Engineer: The target is Cytochrome c domain-containing protein, with this sequence: MNRLKWVFPLLASVLIACQGSNKPDSEKGLADIRDSKVLQFAIEGKTIYENLCANCHGSDGMGLGRLIPPINGADYFKEDIGRTVRIIKNGQEGSIIVNGIEYNGVMPANSKLTTIEISKLTTYLYNIWGESRGIISSSDIEKYLNEKGSD

The starting minibinder is: NIQIKIIKKKLIKLQKQIQVLRQKLRLYERQQQQNGDPDDYPEEIQKLAKRLIKLQAKYQKLQQQLQKLQQ

In silico complex, binder last:
Amino acid sequence: MNRLKWVFPLLASVLIACQGSNKPDSEKGLADIRDSKVLQFAIEGKTIYENLCANCHGSDGMGLGRLIPPINGADYFKEDIGRTVRIIKNGQEGSIIVNGIEYNGVMPANSKLTTIEISKLTTYLYNIWGESRGIISSSDIEKYLNEKGSD
Amino acid sequence: NIQIKIIKKKLIKLQKQIQVLRQKLRLYERQQQQNGDPDDYPEEIQKLAKRLIKLQAKYQKLQQQLQKLQQ
């Protein structure tokens, strides 16, 4: 029986590396935001996050084991801004799957947050831990809150 | 302003209580994963998570009071 190992010494994986200075999500910060209006919203959004969210989700957005889901690095968060907005405003009950892990806790509503406050909060969250590069406007927040099919 | 200083002190104390509770919950969850069914959430852990939510609600109420006094 021949031990024929396929040795392909080919370096033909041409990784066309756009070697941009992209940071991992865990290292993104406010200093990476170049637009001054976006930065202003994100700074105010970070204050809202620290006051209302970080005690449960952590300053790094990593949640708490299997009890409180992450935001930072979470597929559930990244996939649907409208769902995130509705969860922030109205809370969440029932089972959800985040990065393949089931969470079945209760997130209380933040029903007193205004659309501008949610705009600033989500501008922070999605520019730092999501893929947005601009403001999530108050009109966007109003639209998301009025959509049916909240999850 | 003395009222602002009092509320800020209460917020600091409450933040410490919340962080202690978060650390306790993290420890219990780690022990549950090592020694039990990782999908099982004992009633004691659920009570502590509800306590965390209650403390957070109190924190938010005090923050709203502080915001009003600073306007």

Analyst: Every structure and outcome here comes from a computed prediction of the interface, not from measurement.

Engineer: Binder L52, in helix 2, rests against target C56. What does L52G do?

Analyst: It ranks lower than the start, which remains the reference, our best design so far. No reliable placement on the target emerges. Glycine removes the nonpolar side chain and probably also loosens the helix.

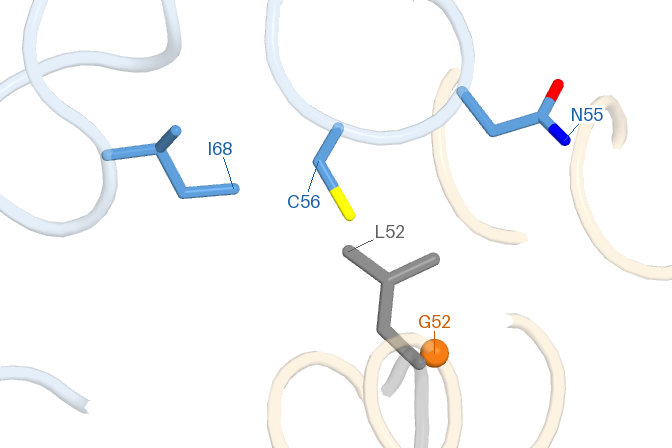
L52G beside target N55, C56 and I68, with the old side chain in gray, the new residue in orange and target residues in blue. These views use one predicted model apiece and draw its polar contacts as dashes; the text goes by what most predictions agree on, which may be fewer bonds.

Engineer: Binder Q63, further along helix 2, has no consistent target contact. How about Q63V?

Analyst: The swap is predicted to be tolerated, ranking about level, and the reference stays. Valine reaches target L52, but this added nonpolar contact brings no evident benefit.

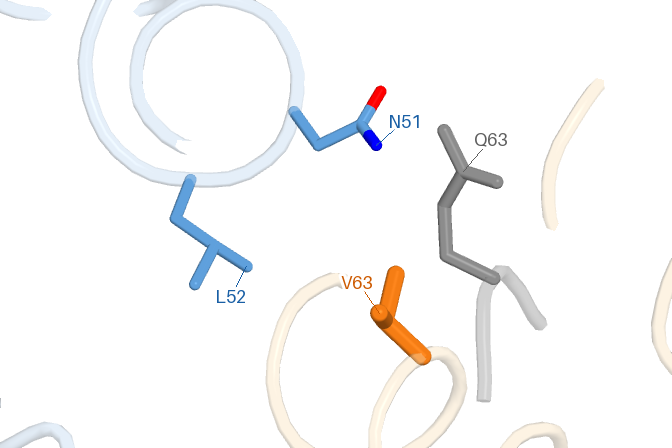
Q63V with target N51 and L52.

Engineer: In helix 1, binder R22 hydrogen-bonds to the backbone of target N55. What happens with R22F?

Analyst: This design ranks higher and becomes the reference. The phenylalanine lies against target C56, G58 and L64. Binder R26 also gains a salt bridge to target D60 and a hydrogen bond to the G63 backbone, while binder E29 meets target L64. The flat, nonpolar ring probably fits this loop better than arginine and helps settle the neighboring helix turns against it.

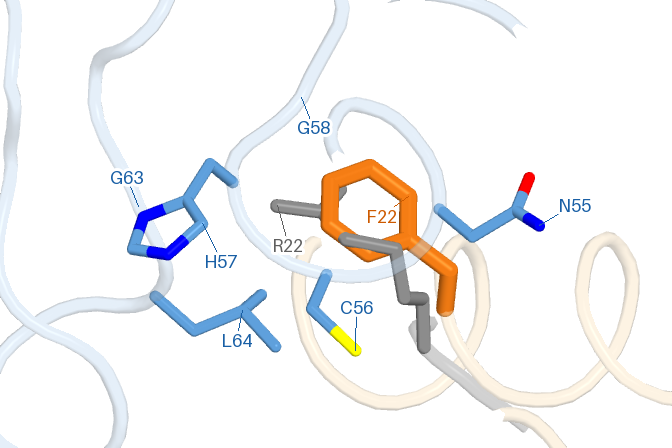
R22F among target N55, C56, G58 and L64.

Engineer: With F22 in place, what about L52Q, at the binder leucine that contacts target C56?

Analyst: It is predicted to be severely damaging and is dropped. The binder's position becomes uncertain. Glutamine keeps similar bulk and suits a helix, but its tip is polar. Together with the glycine result, this suggests that the site needs a nonpolar side chain.

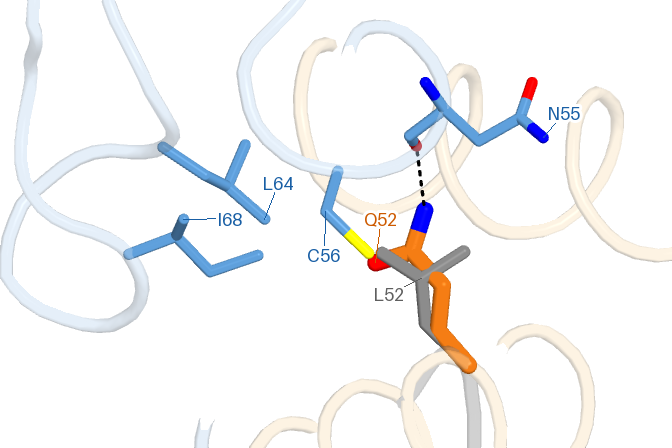
L52Q near target C56, L64 and I68.

Engineer: Binder R26 pairs with target D60, bonds to the G63 backbone and touches L64. Binder E29 touches target L64 and bonds to the G65 backbone, and D39 in the binder's loop forms a salt bridge with target R66. How does R26V/E29Y/D39Y fare?

Analyst: It ranks far lower, so the reference holds. There is no dependable model of the complex. Removing the charged partners of target D60 and R66 could contribute, as could fitting in the bulky tyrosines, but the swaps cannot be judged separately.

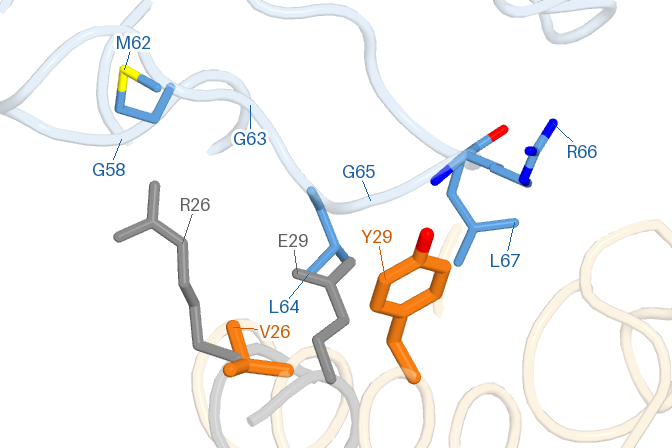
R26V/E29Y along target G63, L64, G65 and R66.

Engineer: And E29D alone, shortening the binder glutamate that reaches target L64 and the G65 backbone?

Analyst: The ranking is essentially unchanged, and the reference keeps E29. Aspartate only grazes target G65, so the longer side chain's contacts seem to add little.

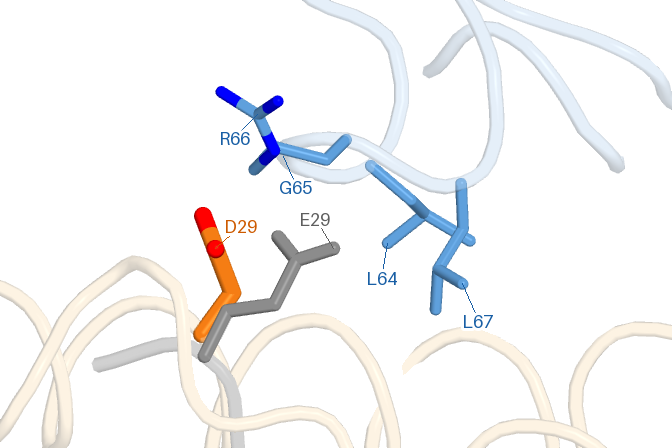
E29D next to target L64, G65 and R66.

Engineer: Binder Q15 hydrogen-bonds to target N55, while binder R26 and D39 pair with target D60 and R66, respectively. What comes of Q15D/R26E/D39H?

Analyst: The combination is predicted to be highly damaging and is set aside. It yields no trustworthy bound arrangement. Repulsion between the new E26 and target D60 is a plausible cause, though the other swaps may share responsibility.

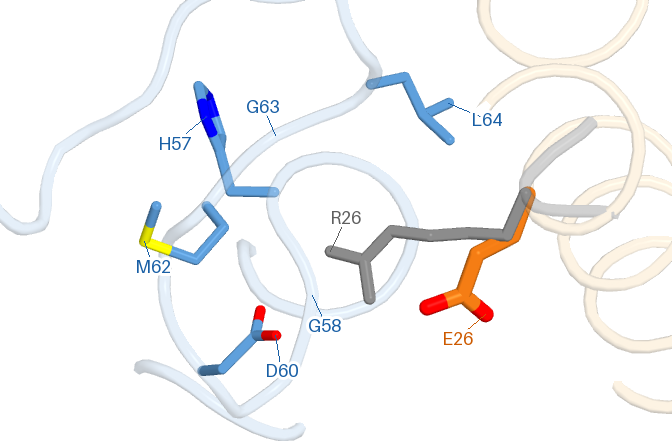
R26E, laid onto the earlier design's pose, near target D60, G63 and L64.

Engineer: Binder L25 touches target L64, and binder L52 touches target C56. Y41, in the binder's loop, lies against target R66 and L67 and hydrogen-bonds to the R66 backbone. What about L25N/Y41V/L52I?

Analyst: That ranks far below the reference, which stays. The prediction cannot place the binder with confidence. Asparagine makes a nonpolar contact polar, valine lacks tyrosine's ring and hydroxyl, and isoleucine branches closer to the backbone than leucine. Any of these might spoil the fit.

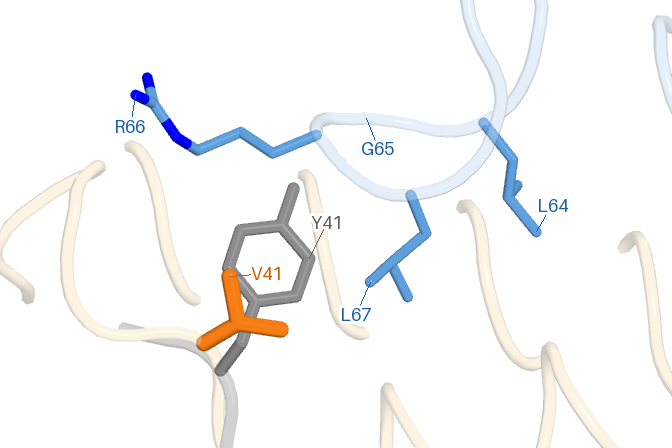
Y41V beside target R66 and L67.

Engineer: Binder Q60, in helix 2, hydrogen-bonds to target N110 and the A109 backbone. What does Q60I do?

Analyst: It is predicted to be advantageous, and the reference now carries R22F/Q60I. Isoleucine gives up those bonds and sits against target P108, which binder A57 now touches too. Proline's ring offers a nonpolar surface, and covering it is probably worth more than polar bonds that compete with water.

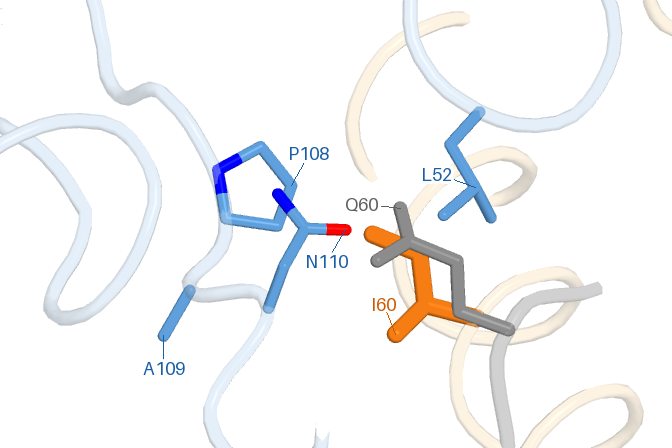
Q60I with target P108, A109 and N110.

Engineer: What if that isoleucine against target P108 becomes proline, I60P?

Analyst: The design ranks much lower, so I60 stays. No convincing complex is predicted. Proline lacks the backbone hydrogen that a helix needs for its internal bonding, so it likely distorts helix 2.

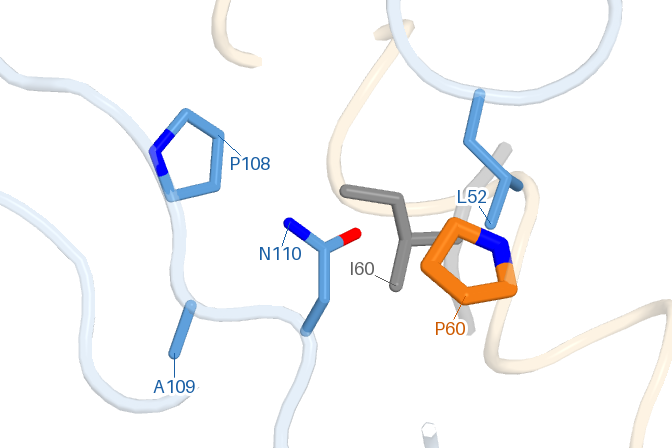
I60P near target P108, A109 and N110.

Engineer: Binder I18, in helix 1, leans on target N55. How does I18F compare?

Analyst: Far lower in rank, and it is not kept. Phenylalanine still touches target N55, but binder Q56 loses its packing there and picks up target P108. The larger ring may crowd the area around N55, although these modest shifts do not fully explain so large a drop.

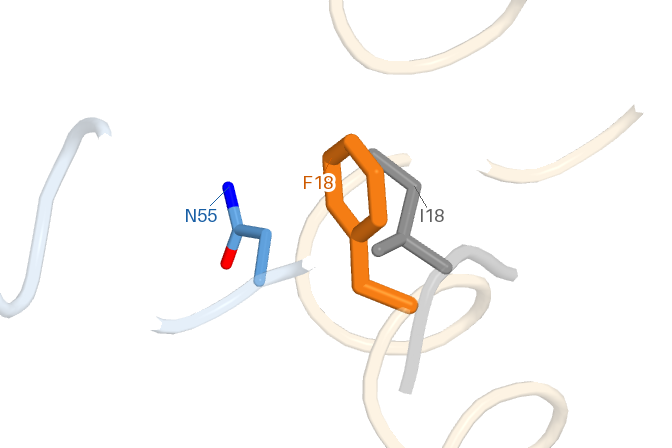
I18F beside target N55.

Engineer: Binder I53, in helix 2, contacts target P108. What is the effect of I53A?

Analyst: It is predicted to be strongly damaging, and I53 is retained. Alanine only brushes target V106 and P108. On the other helix, binder F22 loses target G58, and binder R26 loses its bonds to target D60 and G63. Isoleucine's bulk therefore seems to help position both helices.

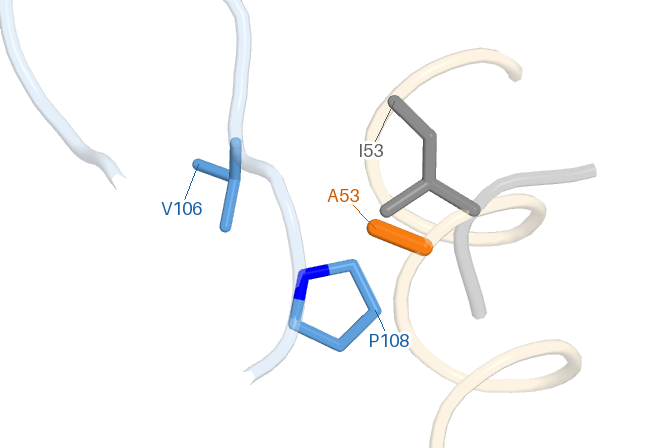
I53A with target V106 and P108.

Engineer: Binder F22 covers target C56, G58 and L64, binder L25 also meets that leucine, and binder D39 pairs with target R66. Where does F22E/L25F/D39A land?

Analyst: It ranks far lower and leaves the reference unchanged. How it would sit on the target is unresolved. A charge in place of the ring at 22 is a reasonable suspect, but extra bulk at 25 or the loss of aspartate at 39 could also matter.

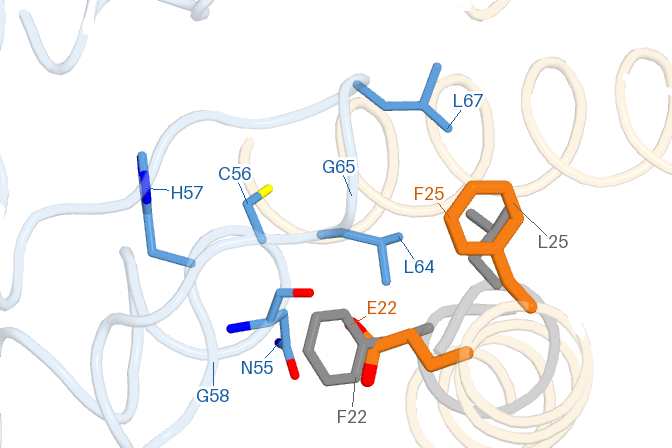
F22E/L25F near target C56, G58 and L64.

Engineer: Take F22W/E29Q/L52I. It changes the same ring, along with binder E29, which contacts target L64 and G65, and binder L52 against target C56. What happens?

Analyst: This set is predicted to be very damaging and is not adopted. Again the bound position is unclear. Tryptophan may be too large, or isoleucine the wrong shape. Both designs containing L52I fall sharply, but neither isolates it.

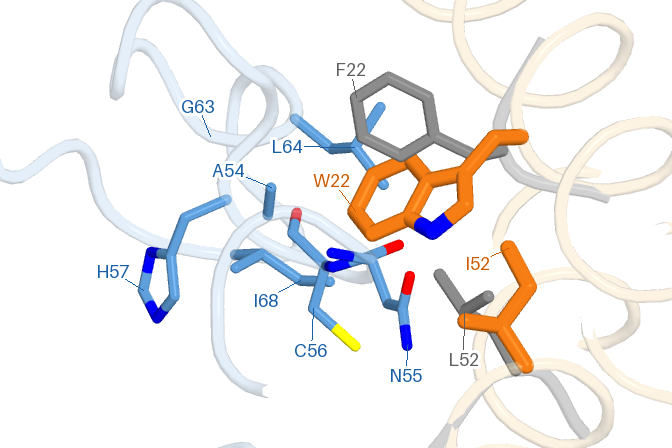
F22W/L52I, superimposed on the earlier design's pose, with target N55, C56, L64 and I68.

Engineer: Binder Q56 hydrogen-bonds to target N55 and the backbone of target L52, and nestles against N55 and C56. Binder Y59 just skims target N51, L52 and N55, and binder Q67 scarcely reaches target E117. What about Q56I/Y59K/Q67K?

Analyst: The reference stands, as this design ranks much lower. It has no reliable docking geometry. Isoleucine cannot make glutamine's side-chain hydrogen bonds, which may explain the loss, though the added lysines cannot be ruled out.

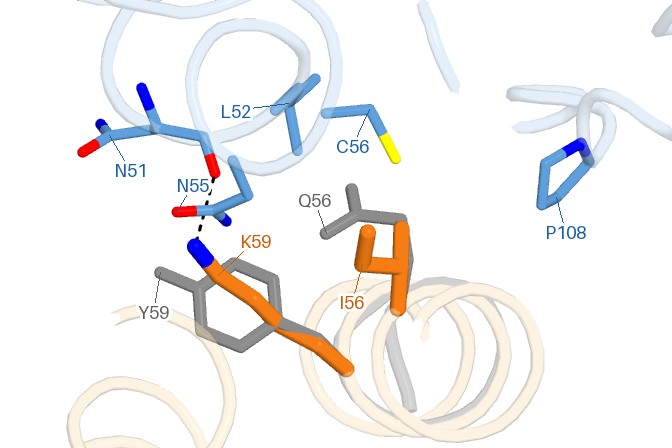
Q56I/Y59K beside target N51, L52, N55 and C56.

Engineer: Binder E29 contacts target L64 and G65, binder D39 has its salt bridge to target R66, and binder Q64, in helix 2, touches target K112. How does E29D/D39Q/Q64E do?

Analyst: It ranks higher and takes over as the reference. D29 hardly touches target G65, Q39 hydrogen-bonds through its backbone to target R66, and E64 still rests against target K112. A negative charge near that lysine may help, although no salt bridge is modelled there. E29D alone makes little difference on an earlier reference, but no single swap can be credited here.

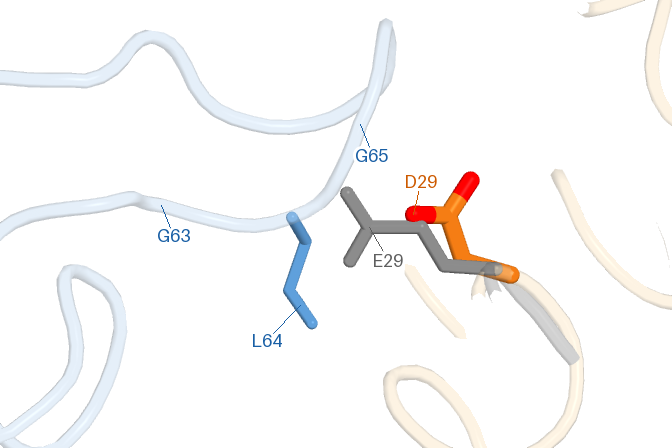
E29D with target G63, L64 and G65.

Engineer: Which design is best overall?

Analyst: The one carrying R22F/E29D/D39Q/Q60I/Q64E, which ranks far higher than the start and has a confidently predicted interface: NIQIKIIKKKLIKLQKQIQVLFQKLRLYDRQQQQNGDPQDYPEEIQKLAKRLIKLQAKYIKLQEQLQKLQQ

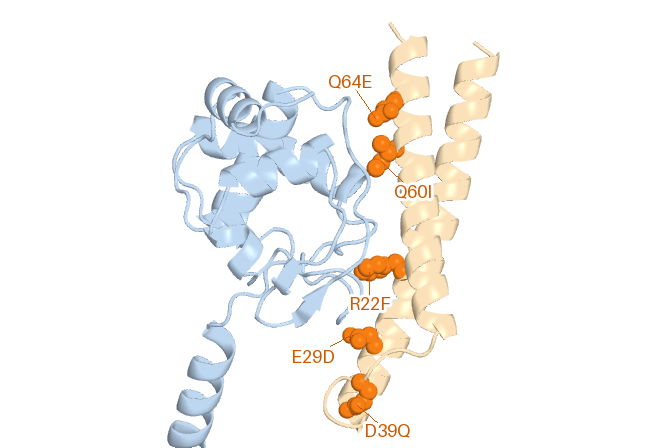
The whole final complex, with the target in pale blue, the binder in pale orange and side chains that differ from the start as orange spheres.

Engineer: What does this target want from a binder?

Analyst: The predictions favor well-fitted nonpolar side chains on two target patches. Around target C56 and L64, that means phenylalanine at binder position 22 and leucine at 52. At target P108, it means isoleucines at binder positions 53 and 60. Beside target N55, binder position 18 does better with isoleucine than with phenylalanine.

The favored design also keeps binder Q15 and Q56 bonding to target N55, a positive R26 facing target D60, L25 against target L64, and Y41 against target R66 and L67. Support for these, and for an acid at binder position 64, comes only from combined swaps. Binder positions 29 and 63 accept aspartate and valine, respectively, and the salt bridge to target R66 is dispensable in the best design.

The predictions argue against glycine or glutamine at binder position 52, trimming 53 to alanine and putting proline at 60. More tentatively, they disfavor negative charges at 22 and 26.